Interviewer: Let's start with the two chains. The target is OLC1v1001544C1, a protein from the plant Oldenlandia corymbosa var. corymbosa.
Target sequence: MSTPEKIQEKIAMEIYFAKKLRKEIQRVKELQRKNDEKEALILIGEMEAGIIKAQDLDLRQTELTRAFVKNMLKSLEDHKKQEENKEGVQSNAVPAQGNEDGN
Starting binder sequence: MSEEEALRIYKGYAEAPVGLLLRILKALEEGDFEKADRIMEVLREVFRASDEGGEAEEQERKPREFSEILERFR

Backbone model:
């Protein structure tokens, strides 16, 4: 292998490794996100069942449950907005703003 | 911030939002959408009040997550 070919192979290997590392980081982020949602769901369910109380949560668990509640509120409000848009809310205006008439 | 204030903020952070969410879900189960809407407005105000306290601003910083992960895998 000539020197230029060795350099090109080294660069390709470094790019491959960097991409693999980024994918691993992304996978860890996604696992953390899923784990946080699952933990919040469990904690909220236990509070609903009376197994624990909000004051039994530590700070991290409190933040997780609060973030989950905030996301649920957003989801509920988005659904409400969708219903209003179908009934002619003005911000939907004009032209065929509806994504799909065949909904 | 003192430990006592942290505990007070901590208890308020979880107790009200979770309780209000459960009441919203219960109202939705009962088909009482107007009650659910009213409680959703209360919950929105609870989060708005917390945002005025400045604590919620941290949630908008996505680049920090990426940096933290990279540091852990270096």
């Amino acid at each position: 292998m000539s020197t230029p070919e060795k350099i090109q192979e080294k660069i390709a290997m470094e790019i491959y490794f960097a991409k693999k590392l980024r994918k691993e980081i992304q996978r860890v982020k996604e696992l953390q996100r899923k784990n946080d949602e699952k933990e919040a769901l469990i904690l909220i369910g236990e509070m609903e069942a009376g197994i624990i109380k909000a004051q039994d949560l530590d700070l991290r668990q409190t933040e997780l449950t609060r973030a989950f509640v905030k996301n649920m509120l957003k989801s509920l409000e988005d659904h409400k907005k969708q219903e209003e848009n179908k009934e002619g809310v003005q911000s939907n205006a004009v032209p065929a703003q509806g994504n799909e008439d065949g909904n | 911030m003192s430990e006592e204030e942290a505990l007070r903020i901590y208890k308020g952070y979880a107790e009200a939002p979770v309780g209000l969410l459960l009441r919203i879900l219960k109202a939705l189960e009962e088909g009482d959408f107007e009650k659910a809407d009213r409680i959703m407005e209360v919950l929105r105000e609870v989060f708005r009040a917390s945002d005025e306290g400045g604590e919620a601003e941290e949630q908008e910083r996505k680049p920090r997550e990426f940096s933290e992960i990279l540091e852990r895998f270096r």
How does the starting design sit?

Designer: It's a minibinder that lays two helices against the target. In helix 1, Y10 hydrogen-bonds to the backbone of the target's L57 and D58, while P17 and L21 rest on V69. In helix 2, L43 and F47 cover V69 and L73, and D37, R44 and D51 form salt bridges with K80, E77 and K70. Nothing here is measured in a lab: the structures are computed, and each effect is called from a structure prediction model's own score for the interface.

Interviewer: The first trial is Y13->L + L43->A + A56->I. Does it weaken or strengthen predicted binding?

Designer: Y13 lies on the target's T62 and R66, L43 covers V69 and L73, and A56 has no steady contact. The prediction is that binding weakens, by a large margin, so the starting design stays the working design. The model no longer settles on a placement, so there are no new contacts to read. Shrinking L43 to alanine removes oily surface, which may contribute, but the three substitutions can't be separated.

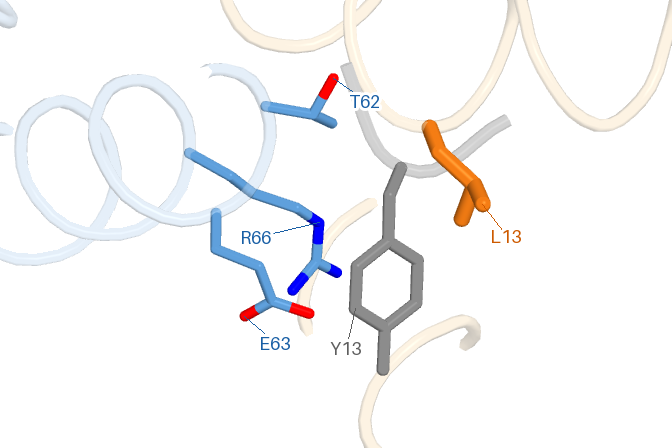
Close-up of Y13->L near target residues T62, E63 and R66, with the old side chain gray, the new one orange and the target blue. Dashes in these pictures mark polar contacts in a single prediction; the description keeps to bonds found in a majority of the models.

Interviewer: Next, P17->L alone. If this variant were made, would it be expected to lose grip on the target?

Designer: P17, in helix 1, touches only V69. No, its grip is predicted to tighten, and by a lot. This becomes the working design. L17 now reaches R66 as well as V69, and the binder shifts: K11 gains contact with A54 and hydrogen bonds to the backbone of Q55 and L57, while Y13 lets go of R66. Leucine's longer, more flexible oily side chain probably suits this surface better.

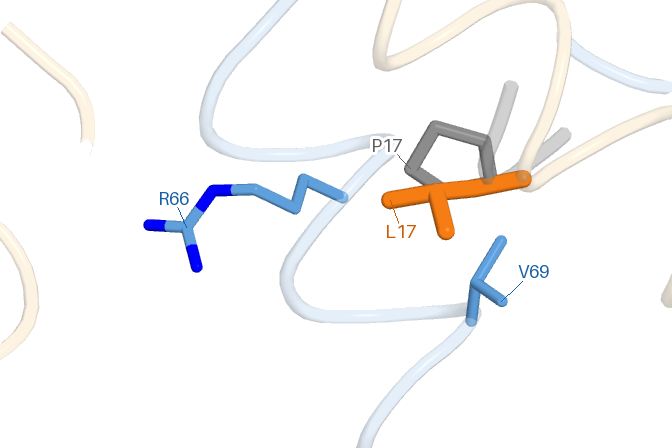
Close-up of P17->L with target residues R66 and V69.

Interviewer: On that design, Y13->F + A16->L + E55->P. Does this weaken the predicted interaction?

Designer: In the shifted pose, none of the three has a steady contact with the target. No, the interaction is predicted to tighten, a plain gain, and the triple substitution is carried forward. Yet F13 only grazes R66, and L16 and P55 still touch nothing steadily. The contacts don't explain the gain, and no single substitution can claim it.

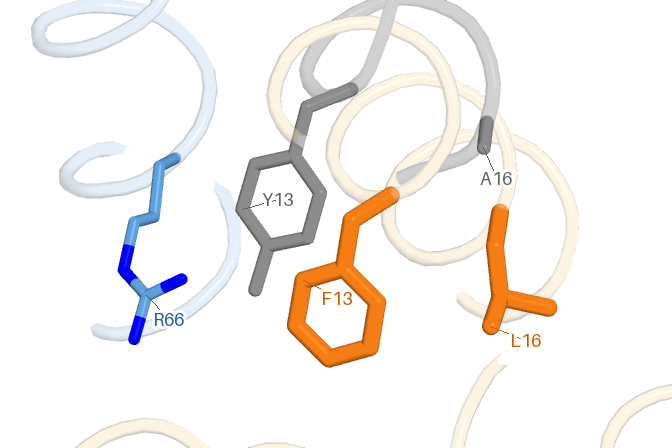
Close-up of Y13->F and A16->L, with target residue R66.

Interviewer: Now R38->S. Weaker or stronger, by prediction?

Designer: R38 is in helix 2 but makes no steady contact. Neither: predicted binding holds steady, and the working design is unchanged. S38 makes no steady contact either, so losing the positive charge there seems to matter little.

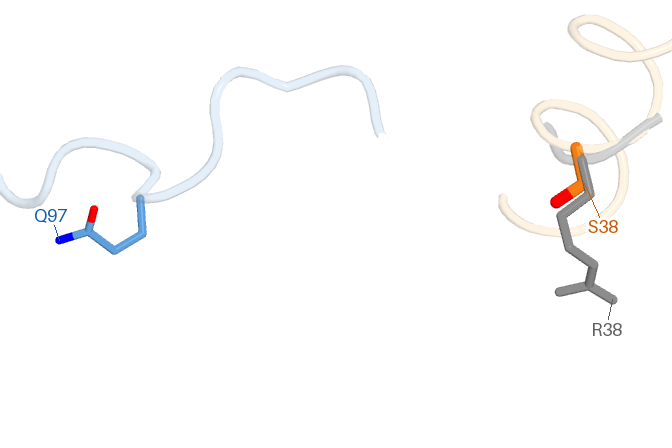
Close-up of R38->S, with target residue Q97.

Interviewer: And R8->K? Would that variant be expected to lose grip?

Designer: R8 sits early in helix 1, and its backbone hydrogen-bonds to the target's Q55. No, the predicted grip stays about the same, and the substitution isn't adopted. K8 keeps that bond. Since the backbone makes it, a change of side chain that keeps the positive charge plausibly costs nothing.

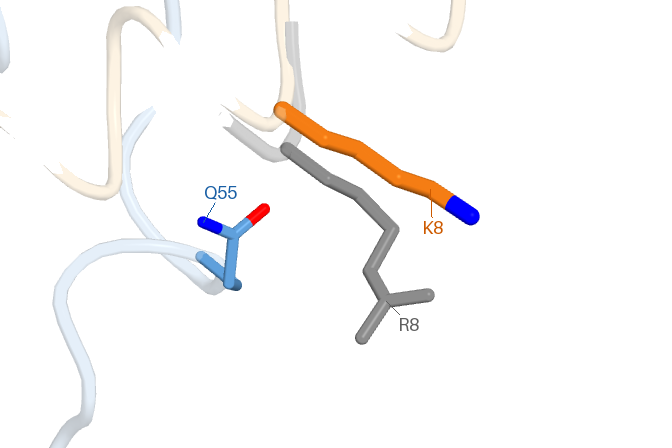
Close-up of R8->K, with target residue Q55.

Interviewer: The next trial is G12->D + P63->I. Does the pair weaken the predicted interaction?

Designer: G12 just brushes Q55, and P63, in helix 3, is clear of the target. No, the interaction is predicted to tighten plainly, and the pair joins the working design. D12 now hydrogen-bonds to Q55. Nearby, E15 gains a hydrogen bond to the backbone of A54, and F47 reaches R66. I63 still has no steady contact. A polar side chain facing polar Q55 is a reasonable explanation, though the pair isn't tested apart.

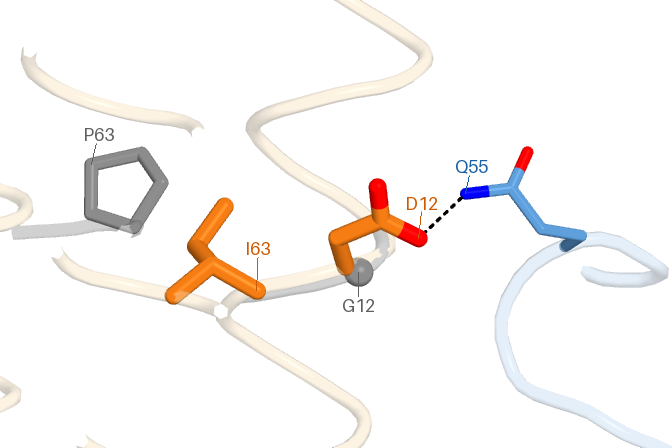
Close-up of G12->D, from the trial that also carries P63->I, with target residue Q55.

Interviewer: Then L43->M. Weaker or stronger?

Designer: L43 lies against V69 and L73. Neither; predicted binding is about level, and L43 stays. M43 covers the same two residues, though L17 loses its contact with V69. Both side chains are oily and similar in size, which probably explains the tolerance.

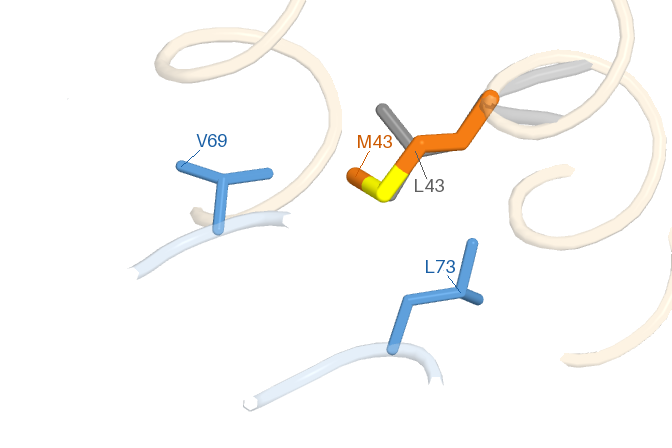
Close-up of L43->M, with target residues V69 and L73.

Interviewer: A bigger change to helix 2: M40->A + F47->I + S50->G. Would this variant be expected to lose grip?

Designer: M40 covers L73, L76 and E77; F47 covers R66, V69, K70 and L73; S50 hydrogen-bonds to R66. No, the predicted grip stays about the same, and the working design stands. A40 only skims L73, I47 keeps K70 alone, and G50 merely nears R66. D37 loses its packing against K80, and D51 trades its salt bridge with R66 for one with K70. In return, Y10's backbone hydrogen-bonds to R66, and A14 settles on R66. Those gains may offset the losses.

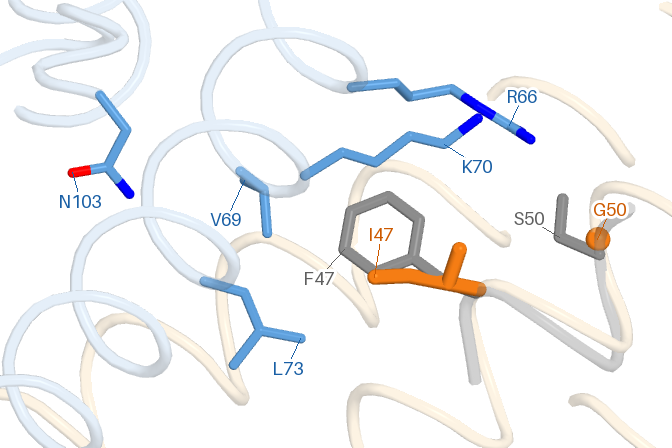
Close-up of F47->I and S50->G, from the trial that also carries M40->A, with target residues R66, V69, K70, L73 and N103.

Interviewer: Back to helix 1, with D12->E + L21->F. Does this weaken the predicted interaction?

Designer: D12 hydrogen-bonds to Q55, and L21 sits on F68, V69 and M72. No, the interaction is predicted to be essentially unaffected, and neither substitution is kept. E12 loses the hydrogen bond and only grazes Q55, while F21 holds all three of its partners. L22 gains I44, and L17 loses V69. Phenylalanine is oily too, so it plausibly suits the same patch.

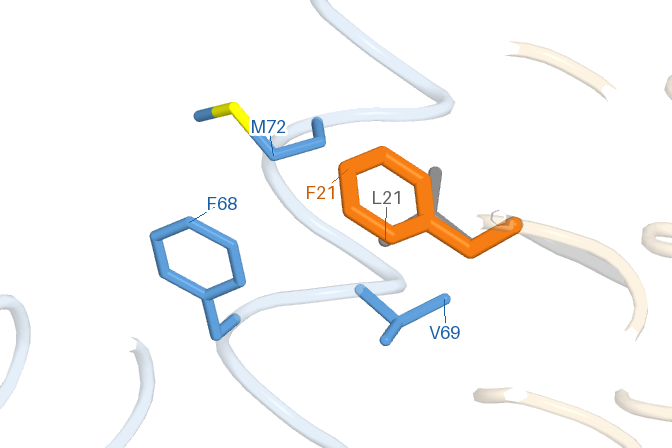
Close-up of L21->F, from the trial that also carries D12->E, with target residues F68, V69 and M72.

Interviewer: K11->M, on its own. Weaker or stronger?

Designer: K11 rests on A54 and Q55, and its side chain hydrogen-bonds to the backbone of Q55 and L57. Predicted binding weakens, by a large margin, so K11 stays. M11 touches only Q55, and E15 loses its bond to the backbone of A54. Methionine is long enough to lie there, but it lacks lysine's charged, hydrogen-bonding end, the likeliest reason for the drop.

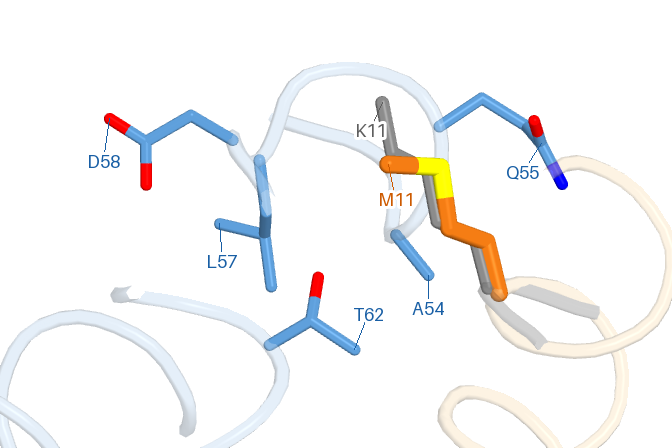
Close-up of K11->M, with target residues A54, Q55, L57, D58 and T62.

Interviewer: The same position again, in company: K11->S + L21->F + M40->V. Would the variant be expected to lose grip?

Designer: K11 has the contacts just described, L21 sits on F68, V69 and M72, and M40 covers L73, L76 and E77. Yes, its grip is predicted to loosen plainly, and the working design is retained. S11 still touches A54 and Q55 but makes neither hydrogen bond. F21 keeps its partners, and V40 only skims L73 and E77. L22 gains I44, while L17 loses V69 and D37 its packing on K80. Serine is probably too short to replace lysine's bonds, but the blame can't be assigned to one substitution.

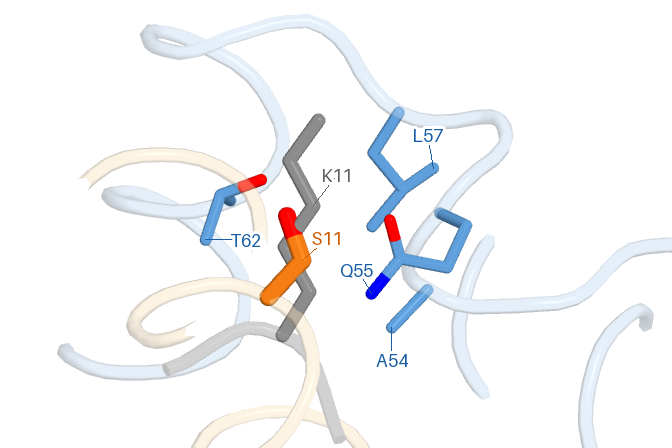
Close-up of K11->S, from the trial that also carries L21->F and M40->V, with target residues A54, Q55, L57 and T62.

Interviewer: Now E15->V + F47->P. Does that weaken the predicted interaction?

Designer: E15 lies on A54 and hydrogen-bonds to its backbone; F47 spans R66, V69, K70 and L73. Yes, it's predicted to weaken the interaction greatly, and the pair is dropped. The model finds no dependable placement, so no new contacts can be described. Proline tends to disrupt helices, making F47->P a natural suspect, but the pair isn't separated.

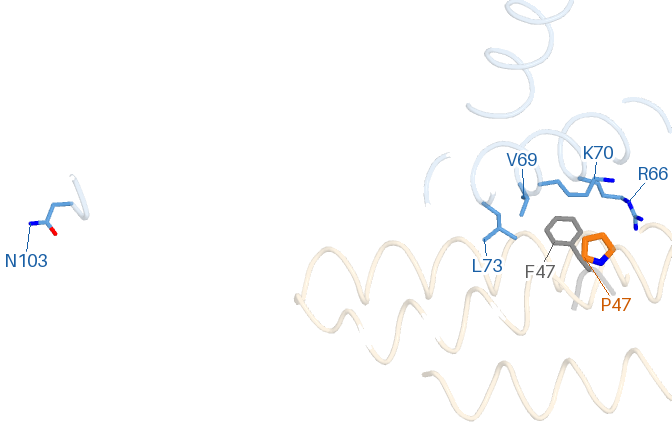
Close-up of F47->P, from the trial that also carries E15->V, with target residues R66, V69, K70, L73 and N103.

Interviewer: A gentler one, D37->E. Weaker or stronger?

Designer: D37 rests against K80 and forms a salt bridge with it. Neither; predicted binding is steady, and D37 remains. E37 makes the same contacts, as expected when the negative charge is kept.

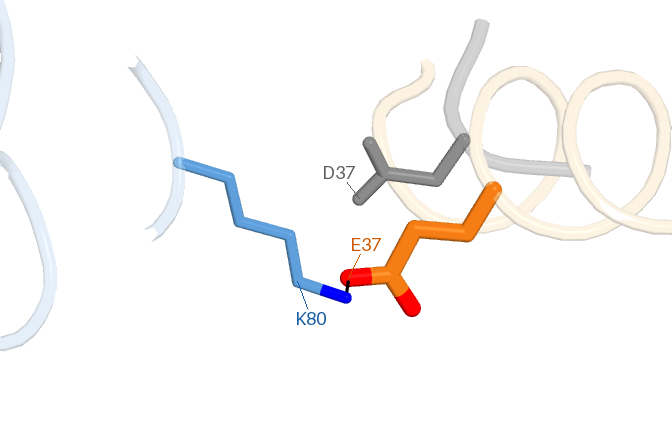
Close-up of D37->E, with target residue K80.

Interviewer: Three charged residues next: L17->K + L22->R + M40->K. Would this variant be expected to lose grip?

Designer: L17 touches R66 and V69, L22 touches E48, and M40 covers L73, L76 and E77. Yes, its grip is predicted to loosen plainly, and the working design holds. K17 keeps V69 but puts a positive charge close to R66. R22 gains a salt bridge with E48, K40 loses E77, and S50 loses its hydrogen bond to R66. Repulsion between K17 and R66 is a plausible cost, though not an isolated one.

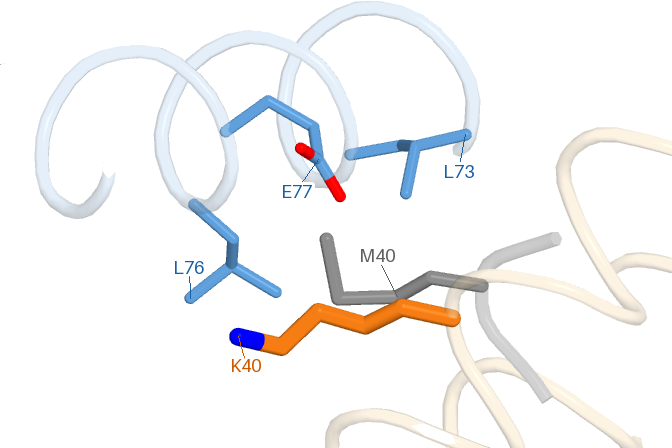
Close-up of M40->K, from the trial that also carries L17->K and L22->R, with target residues L73, L76 and E77.

Interviewer: What about A14->L? Does it weaken the predicted interaction?

Designer: A14 makes only slight contact with A54 and T62. No, the interaction is predicted to be essentially unchanged, and A14 stays. L14 spreads over A54, T62, T65 and R66, and L22 gains I44, but L17 loses V69 and L21 loses F68. The larger side chain's new contacts may simply be paid for elsewhere.

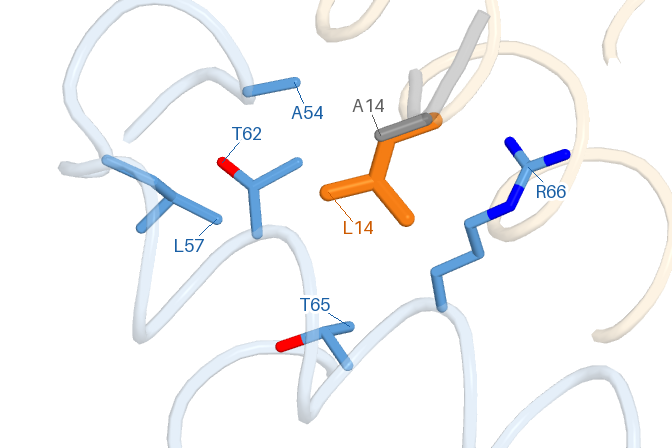
Close-up of A14->L, with target residues A54, L57, T62, T65 and R66.

Interviewer: Then D37->Y, which removes the charge. Weaker or stronger?

Designer: D37 has its packing and salt bridge with K80. Neither; predicted binding is about the same, and the substitution isn't carried forward. Y37 still lies against K80 but has no salt bridge. The tyrosine's broad ring may make up for the missing charge.

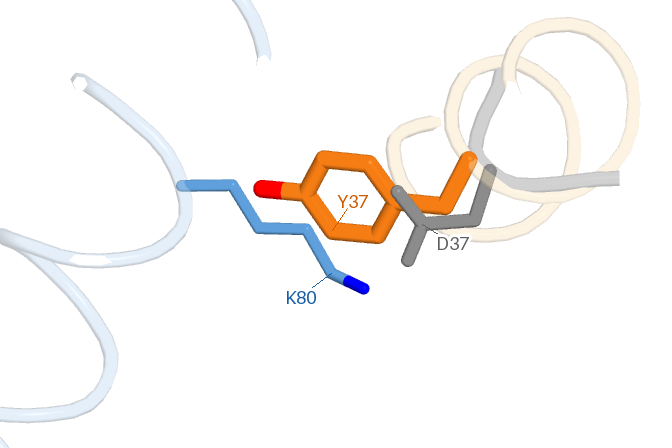
Close-up of D37->Y, with target residue K80.

Interviewer: And E15->Q + L28->V + F47->M? Would it be expected to lose grip?

Designer: E15 bonds to the backbone of A54 and lies on it, L28 just reaches L76, and F47 spans R66, V69, K70 and L73. No, its predicted grip stays about the same, and the working design stands. Q15 keeps both contacts, V28 loses L76, and M47 gives up only R66, which A14 now covers. Glutamine can still hydrogen-bond and methionine is still long and oily, which fits the steady result.

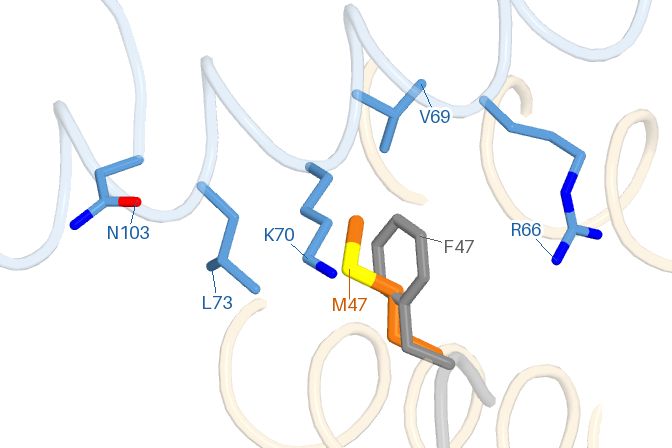
Close-up of F47->M, from the trial that also carries E15->Q and L28->V, with target residues R66, V69, K70, L73 and N103.

Interviewer: Next, Y10->A + L22->R. Does this weaken the predicted interaction?

Designer: In the working design, Y10 covers L59, T62, E63 and R66 and hydrogen-bonds to E63; L22 touches E48. Yes, the pair is predicted to weaken the interaction plainly, and it isn't kept. A10 only grazes T62, while R22 still lies on E48. L7 picks up L59, but E15 loses its bond to the A54 backbone and L21 loses F68. Alanine is too small to replace tyrosine's contacts, a likely factor, though L22->R may share the blame.

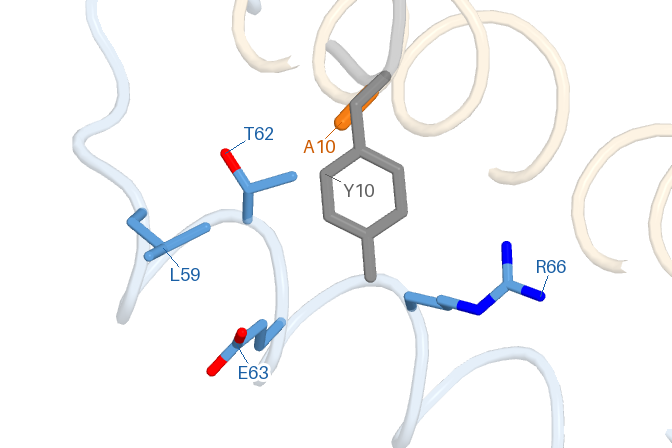
Close-up of Y10->A, from the trial that also carries L22->R, with target residues L59, T62, E63 and R66.

Interviewer: So which design finishes best?

Designer: The one carrying P17->L, then Y13->F + A16->L + E55->P, then G12->D + P63->I. It's predicted to be far better than the start.
Final binder sequence: MSEEEALRIYKDFAELLVGLLLRILKALEEGDFEKADRIMEVLREVFRASDEGGPAEEQERKIREFSEILERFR

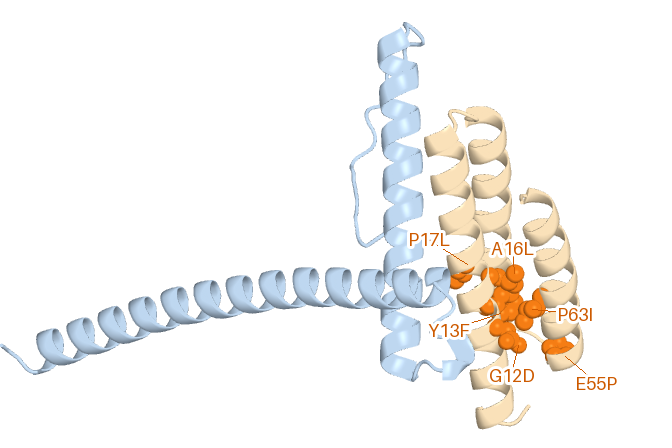
The whole final complex, with the target pale blue, the binder pale orange and the side chains that differ from the start shown as orange spheres.

Interviewer: What does this target want from a binder?

Designer: The predictions favor a lysine at position 11, where a long side chain can hydrogen-bond to the backbone of the target's Q55 and L57; methionine alone costs a lot there. They favor an oily leucine at 17 over proline, set against V69 and R66, and probably disfavor a positive charge there. Y10 looks worth keeping for its broad contact with L59, T62, E63 and R66, though its loss is only tested alongside L22->R.

Around V69 and L73, oily side chains at 21, 43 and 47 fit, with some freedom: methionine works at 43, and phenylalanine at 21 and isoleucine or methionine at 47 are tolerated in combinations. Proline at 47 is best avoided, though that warning comes from a paired trial. At 15, a side chain that can hydrogen-bond to the A54 backbone seems sensible, and glutamine is tolerated. D12 arrives with a gain, but its bond to Q55 may not be essential. At 37, contact with K80 persists with or without a negative charge. Beyond the contacts, Y13->F + A16->L + E55->P is a reminder that some predicted gains have no visible explanation.